A lone arginine stands among the aromatic and aliphatic side chains of this site on the archaeal CRISPR-associated exonuclease Cas4. Facing it is a 63-residue helical minibinder, which we mutate step by step, comparing each mutant with the running best. All structures and binding outcomes here are computed, and none has been measured.

Target sequence: MIRDKITAADLMNYAYCPRIVYFTRVINLPQTKSAKQKKGLEKDFSFKKDTNRNKVIKGKSYDSNLIKKYSISLETEEYATKVDCLLINEKLKEAYPLQLKYAKKPLCGFYKTQKLQLLFEAMLIEKVLKYSVPHGYIKYDLSGDLVKIDLNDRQELFEVIEKVKEIIKKEIFPPATKYKKRLVDNCYRRFY

Starting binder: DELKEEFKKAFEKAKKKYDEEELVEAFFELLDEFKEKFKKRYGNDKKKFREFMRFAVELFIRR

The two are predicted to dock like this:
Amino acid sequence: MIRDKITAADLMNYAYCPRIVYFTRVINLPQTKSAKQKKGLEKDFSFKKDTNRNKVIKGKSYDSNLIKKYSISLETEEYATKVDCLLINEKLKEAYPLQLKYAKKPLCGFYKTQKLQLLFEAMLIEKVLKYSVPHGYIKYDLSGDLVKIDLNDRQELFEVIEKVKEIIKKEIFPPATKYKKRLVDNCYRRFY
Amino acid sequence: DELKEEFKKAFEKAKKKYDEEELVEAFFELLDEFKEKFKKRYGNDKKKFREFMRFAVELFIRR
């Protein structure tokens, strides 16, 4: 079996630059991480681990009576993801993924890739756990923000999934992103 | 391989001409150019294209 499953990382890589999906999934090149990126990932992992251990998510924008589950792995035949925290409303048969970020909230509110990850998690929650997922959350620990994100519109998620499938399964070398400045920054940090 | 040598020569010229940020952009433009050259010379040989692309990206990584 050449490919196991499509992950949130694949979608996030596509959103940064579709060619990263080709490099990582078709020609299997390892990504290089700078010392700053490695330190950020270590802190993010430690933050998520501590949050899971303490069973505490602080914030006033959700019902504290919801069932909380941490570090939930979800898998289908085609897809796999891990949800940092899942807030469950059994009365409504709804569930809300919550991303934990060791970061400040961006000025734009949240990044497109962070919403795309939540949308991907929502799809897997629906397929595997059979809950509806109308919204999710991002917790920005360094600024103390808990941001609620609407997840009802799935069109972009499905479009990105289809493009990722094309690149991986058909081995299509995609055009460069039209945002060349993003490509320079991303390549400097990932393949430099 | 002739195409790999052509790419290497083009990349060496770009390295002399451009600073690092411009070189990243030039590298990706070279990939577009050589994708078309590869298609004309070898068609849709996916295995050979993967090998060519790996060669090109390794040159960039080790620049």

At the start, the binder's Asp32, on helix 2, forms a salt bridge with that arginine, the target's Arg19. On binder helix 3, Phe49, Met53 and Val57 lie along a hydrophobic patch formed by the target's Tyr22, Phe23, Ile27, Leu29 and Phe173.

## Mutant 1: Phe49Leu and Arg50Met

When Phe49Leu and Arg50Met are applied, binding is predicted to weaken sharply. In the starting binder, Phe49 rests against the target's Tyr22 and Phe173, while Arg50 lies across the target's Val26 and Ile27 and pairs with its Glu171. The mutant cannot be placed reliably on the target. Losing a ring and a salt bridge together may leave helix 3 poorly anchored.

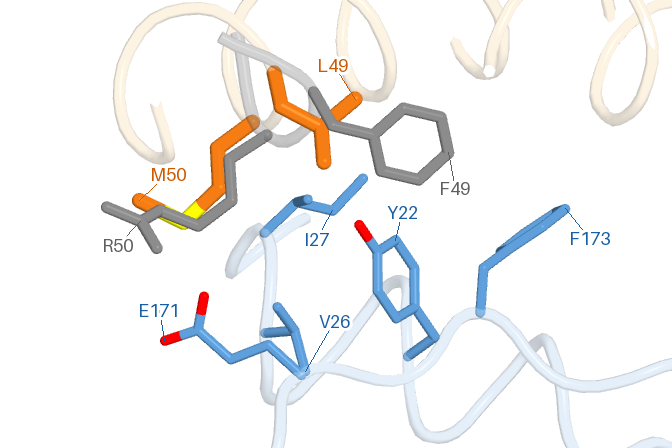
Arg50Met and Phe49Leu beside the target's Tyr22, Val26, Ile27, Glu171 and Phe173, with old side chains gray, new ones orange and target residues blue. Dashes in these pictures mark polar contacts in a single prediction; only those that persist from model to model count as bonds in the text.

## Mutant 2: Glu25Leu and Val57Phe

For Glu25Leu with Val57Phe, the predicted consequence is a loss in binding. On helix 2, Glu25 only grazes the target's Lys180, whereas leucine reaches its Val184. Phe57 meets the same target residues as valine, Phe23 and Leu29, and the binder's Phe60 picks up the target's Tyr192. These added contacts do not explain the decline, though the larger ring at 57 may fit less comfortably.

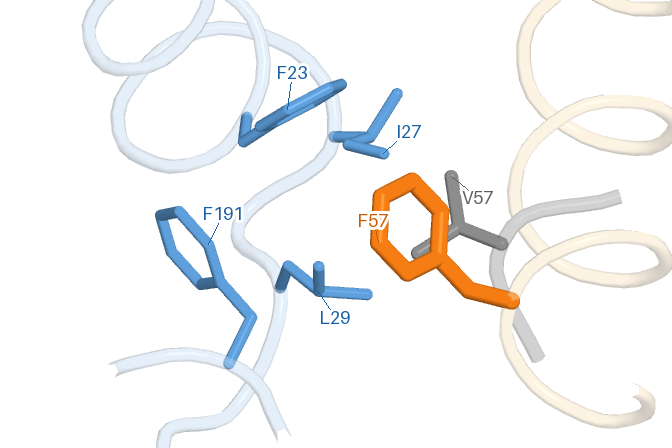
Val57Phe with the target's Phe23, Ile27, Leu29 and Phe191.

## Mutant 3: Asp32Ser and Ile61Leu

In silico, the affinity of the Asp32Ser, Ile61Leu mutant falls far below the running best. Serine still hydrogen-bonds to the target's Arg19 but cannot form aspartate's salt bridge. Near the end of helix 3, either side chain at 61 only brushes the target's Phe191, with leucine also skimming its Tyr192. The lost charge pair is the likelier cost in this pose.

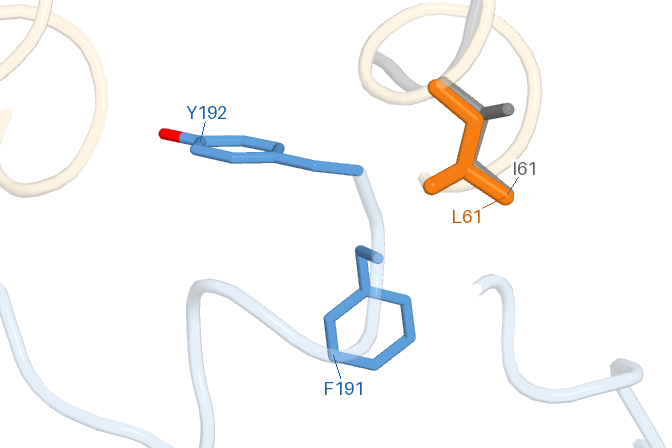
Ile61Leu near the target's Phe191 and Tyr192.

## Mutant 4: Glu20Tyr and Ile61Gly

Once Glu20Tyr and Ile61Gly are in the sequence, affinity is expected to stay about the same. Glu20, early in helix 2, has no lasting partner, while tyrosine leans on the target's Val184. Position 61 stays marginally in touch with the target's Phe191 even without a side chain. Both positions seem peripheral here, unless their effects cancel, and the starting design remains the running best.

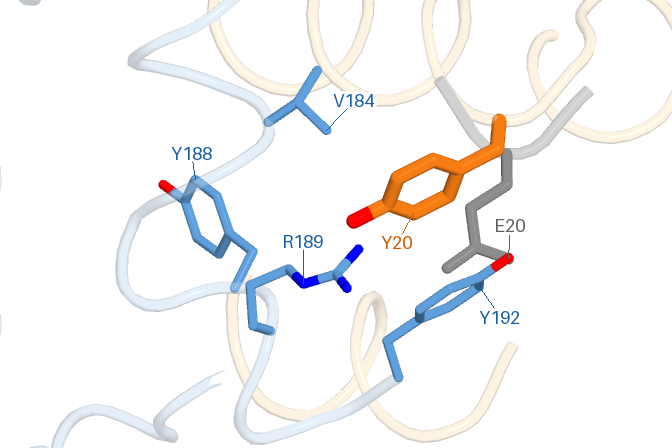
Glu20Tyr with the target's Val184, Tyr188, Arg189 and Tyr192.

## Mutant 5: Val24Thr and Glu29Pro

The predicted affinity conferred by Val24Thr and Glu29Pro trails that of the running best. Val24 touches the target's Cys187; threonine instead meets its Val184 and Tyr188, with a backbone hydrogen bond to the latter. Position 29 makes no persistent contact either way, but proline lacks the amide hydrogen a helix needs. Distortion of helix 2 might explain why the binder's Lys35 loses its hydrogen bond to the target's Phe173 backbone.

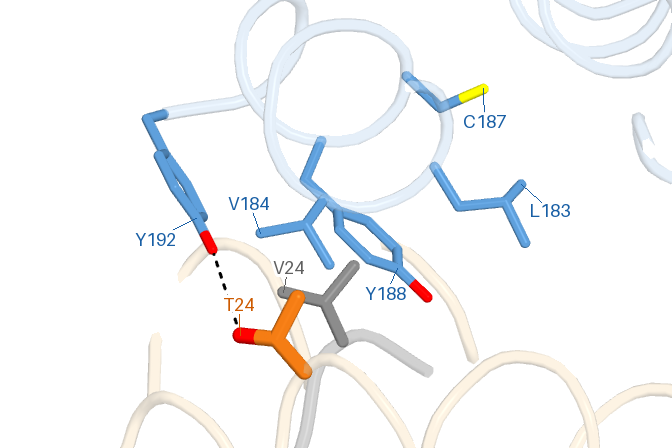
Val24Thr among the target's Leu183, Val184, Cys187, Tyr188 and Tyr192.

## Mutant 6: Glu20Phe and Phe49Trp

With Glu20Phe and Phe49Trp applied, the modelled interaction weakens greatly. Phe20 gains a contact with the target's Tyr188. Trp49 stays against the target's Phe173, but hydrogen-bonds to its Tyr22 where phenylalanine packed against it. Since an aromatic residue at 20 was tolerated in mutant 4, suspicion falls on the bulkier indole at 49.

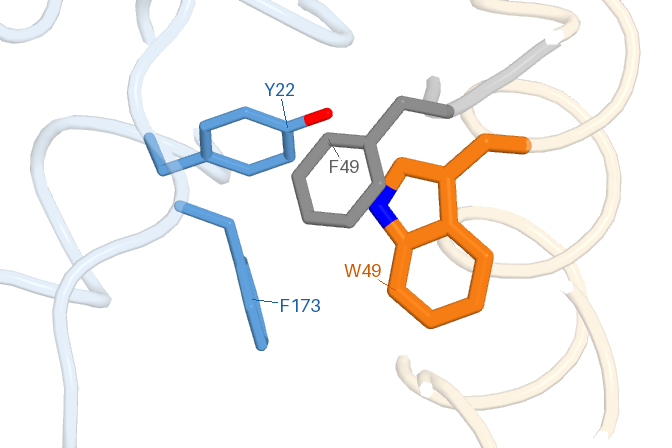
Phe49Trp beside the target's Tyr22 and Phe173.

## Mutant 7: Phe49Leu and Arg50Tyr

Phe49Leu with Arg50Tyr brings a large predicted loss in complex formation. No dependable binding pose emerges. Leucine again removes the ring facing the target's Tyr22 and Phe173, and tyrosine cannot reproduce arginine's charge pair with the target's Glu171. Either change could be responsible.

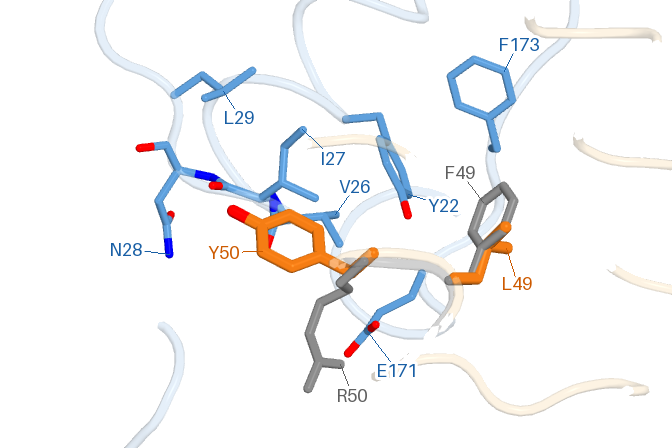
Arg50Tyr and Phe49Leu laid onto the earlier design's pose, with the target's Tyr22, Val26, Ile27, Asn28, Leu29, Glu171 and Phe173.

## Mutant 8: Met53Tyr and Val57Leu

Computed affinity for the Met53Tyr, Val57Leu mutant declines steeply. Flexible Met53 normally fits among the target's Tyr22, Ile27 and Phe173, and Val57 sits a helical turn away against its Phe23 and Leu29. The mutant's placement is uncertain, but enlarging both side chains plausibly crowds helix 3 off this patch.

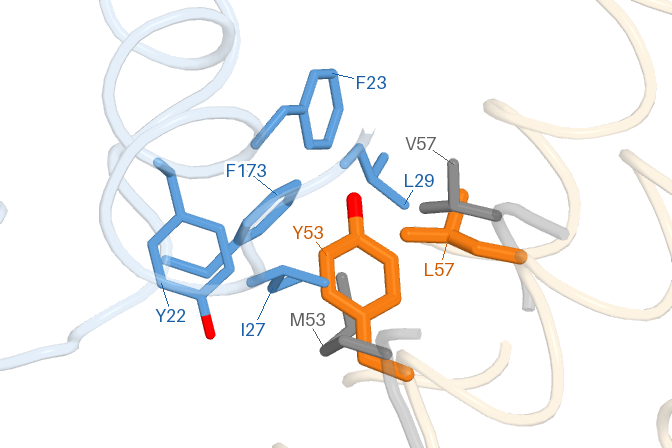
Met53Tyr and Val57Leu with the target's Tyr22, Phe23, Ile27, Leu29 and Phe173.

## Mutant 9: Lys35Gln and Arg50Tyr

Once Lys35Gln and Arg50Tyr are present, predicted affinity is much lower. The mutations replace the lysine that hydrogen-bonds to the target's Phe173 backbone and the arginine that pairs with its Glu171, and again no trustworthy pose results. This happens with the binder's Phe49 intact, which suggests that Arg50 matters in its own right, although Lys35Gln may contribute.

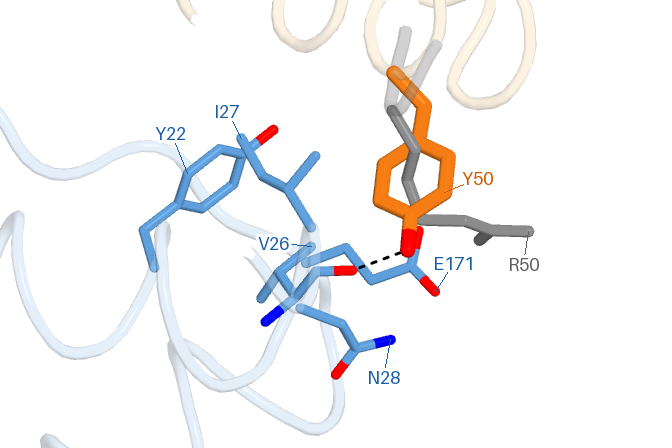
Arg50Tyr with the target's Tyr22, Val26, Ile27, Asn28 and Glu171.

## Mutant 10: Glu20Asn and Glu29Pro

The affinity computed for Glu20Asn with Glu29Pro falls short of the running best. Neither position holds a steady target contact before or after. Elsewhere, the binder's Glu25 reaches the target's Val184, and the binder's Arg63 hydrogen-bonds to the target's Tyr192, so contacts do not account for the loss. The proline shared with mutant 5 again suggests strain in helix 2.

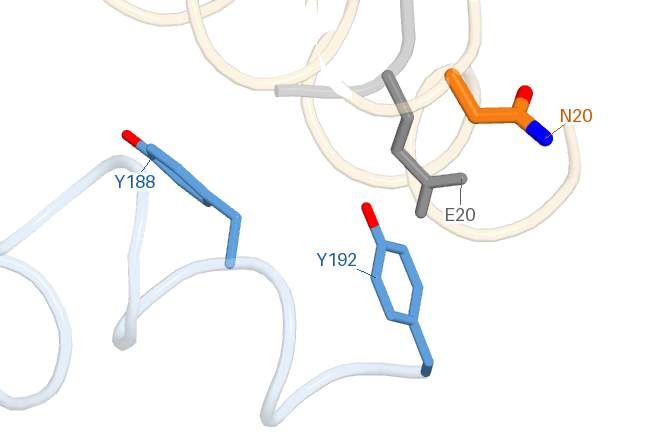
Glu20Asn near the target's Tyr188 and Tyr192.

## Mutant 11: Glu29Gln and Met53Asn

When Glu29Gln and Met53Asn are applied, the model predicts weaker binding. Gln29, like glutamate, stays clear of the target. Asn53 keeps the target's Tyr22 and Phe173 as neighbours but no longer reaches its Ile27. A polar amide is probably a poor match for these hydrophobic surroundings.

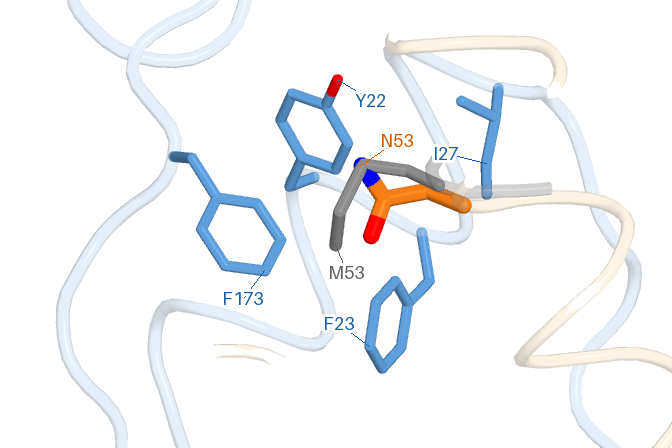
Met53Asn among the target's Tyr22, Phe23, Ile27 and Phe173.

## Mutant 12: Val24Pro and Met53Gln

The expected consequence of Val24Pro with Met53Gln is a severe loss of binding. The mutant has no convincing pose. Proline replaces the valine facing the target's Cys187 and may disturb helix 2, while glutamine brings another amide to the patch around the target's Tyr22. Their effects cannot be separated.

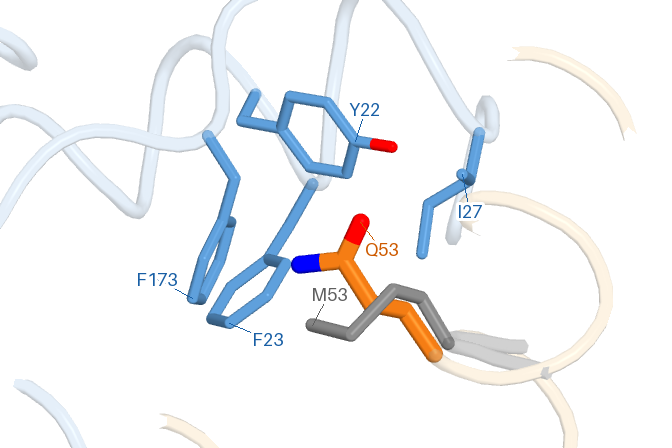
Met53Gln laid onto the earlier design's pose, with the target's Tyr22, Phe23, Ile27 and Phe173.

## Mutant 13: Glu20Trp and Phe49Val

In silico, the Glu20Trp, Phe49Val mutant binds far more weakly than the running best, still the starting design. Trp20 spreads over the target's Val184, Tyr188 and Tyr192, where glutamate had no firm contact. Val49, however, loses the target's Phe173 and scarcely reaches its Tyr22. Extra packing at the edge apparently cannot make up for a gap at 49.

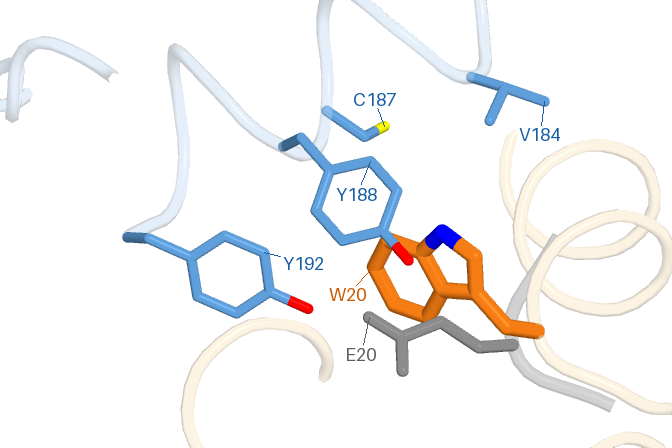
Glu20Trp with the target's Val184, Cys187, Tyr188 and Tyr192.

## Mutant 14: Phe28Asp and Phe60Leu

Once Phe28Asp and Phe60Leu are in the sequence, predicted affinity is higher. On helix 2, Phe28 packed against the target's Leu183 and made a backbone hydrogen bond to its Arg19; aspartate now forms a salt bridge with that arginine. Leu60, on helix 3, lightly touches the target's Tyr188, where phenylalanine had no regular partner.

The binder also shifts. Its Asp32 gives up the salt bridge, and its Lys35 and Lys46 lose their hydrogen bonds to the target backbone, while its Arg54 gains one to the target's Asn28. A carboxylate at 28 may be better placed for Arg19, though neither mutation is tested alone. Both carry forward in the new running best.

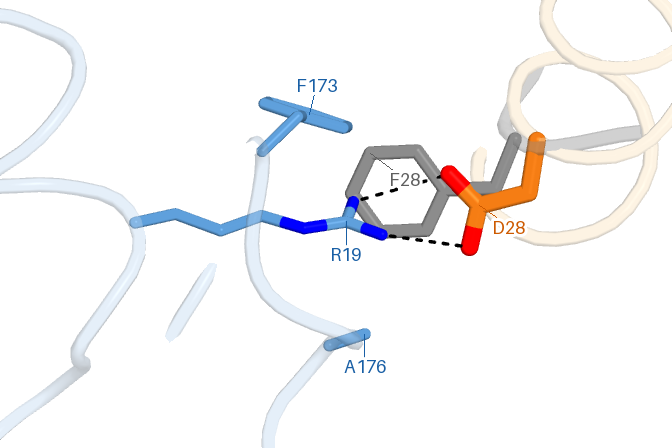
Phe28Asp with the target's Arg19, Phe173 and Ala176, the old binder laid onto the new pose.

## Mutant 15: Met53Thr and Arg54Val

The modelled affinity conferred by Met53Thr and Arg54Val roughly equals that of the running best. Thr53 keeps the target's Tyr22 but loses its Phe173. Val54 still touches the target's Ile27 but lacks arginine's hydrogen bonds to the backbone of that residue and Asn28. The pose moves, bringing the binder's Phe27 and Asp28 to the target's Tyr188, which may offset these losses. Neither mutation is kept.

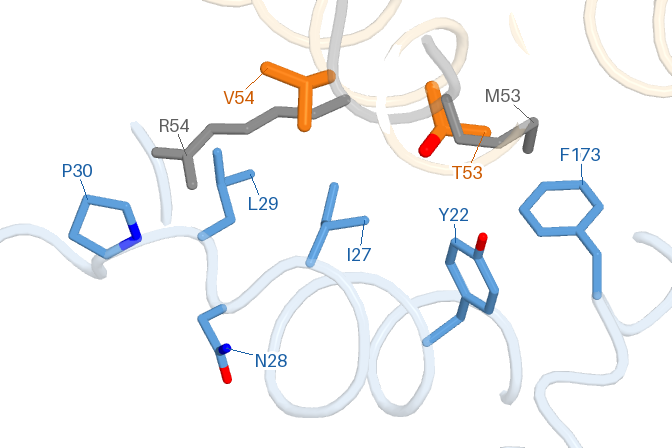
Met53Thr and Arg54Val with the target's Tyr22, Ile27, Asn28, Leu29, Pro30 and Phe173.

## Mutant 16: Asp32Thr and Lys35His

When Asp32Thr and Lys35His are applied, the interaction is predicted to strengthen. Asp32, idle in the running best, becomes a threonine that hydrogen-bonds to the target's Arg19. Lys35 had only glanced off the target's Phe173, whereas histidine sets a ring against it.

The pose adjusts again. The binder's Glu20, Glu21 and Val24 engage the target's Tyr192, Val184 and Leu183 respectively, while helix 3 gives up some contacts around the target's Ile27 to Leu29. Unlike in mutant 3, the binder's Asp28 is already paired with Arg19, so a neutral hydroxyl at 32 may now suffice. The two mutations share the credit and join the running best.

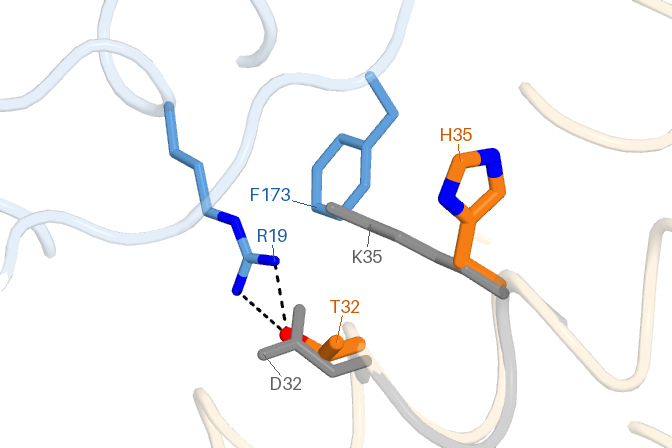
Lys35His and Asp32Thr with the target's Arg19 and Phe173, the old binder laid onto the new pose.

## Mutant 17: Glu20Lys and Asp28Asn

For Glu20Lys with Asp28Asn, the predicted consequence is essentially no difference. Lys20 loses glutamate's hydrogen bond to the target's Tyr192. Asn28 gives up the salt bridge but still hydrogen-bonds to the target's Arg19 and Tyr188. In this pose, well-placed polar groups seem to matter more than charge itself. The running best stays as it is.

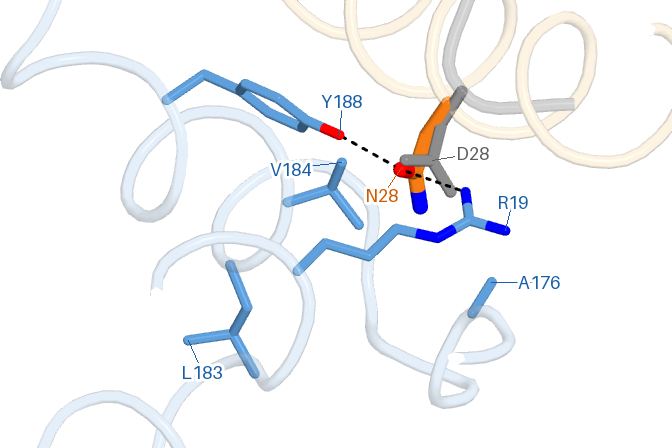
Asp28Asn among the target's Arg19, Ala176, Leu183, Val184 and Tyr188.

## What the target wants

The overall best is mutant 16, carrying Phe28Asp, Asp32Thr, Lys35His and Phe60Leu. Its interface is modelled with confidence, and it is predicted to bind far better than the starting design.

Final binder: DELKEEFKKAFEKAKKKYDEEELVEAFDELLTEFHEKFKKRYGNDKKKFREFMRFAVELLIRR

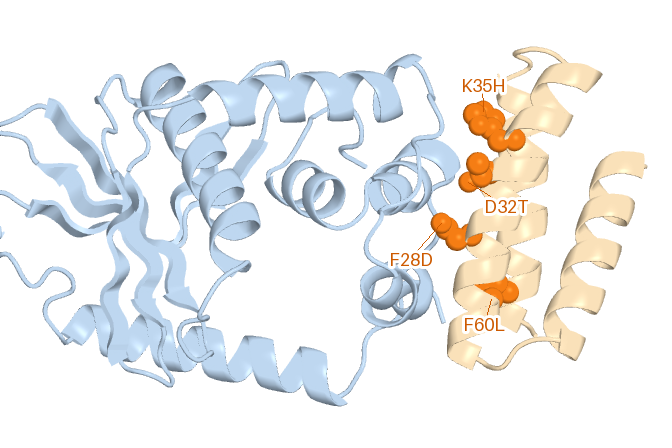
The whole final complex, with the target pale blue, the binder pale orange and side chains that differ from the start as orange spheres.

On binder helix 2, the predictions favor small polar partners for the target's Arg19: aspartate or asparagine at 28, supported by threonine at 32. They also favor histidine at 35 against the target's Phe173. The binder's Val24, Phe27 and Leu31 add hydrophobic packing around the target's Tyr188, joined by Leu60 from helix 3.

On helix 3, the predictions favor keeping Phe49 against the target's Tyr22 and Phe173, and Arg50 paired with its Glu171. Every mutant altering either has much weaker predicted binding, though each carries a second mutation. Compact Val57 and flexible Met53 suit the hydrophobic patch, with threonine tolerated at 53 in one later combination.

The predictions argue against proline within helix 2, amides at 53 and added bulk at 53 or 57. Large rings at position 20 gain contacts, but no mutant carrying one shows a computed gain in affinity.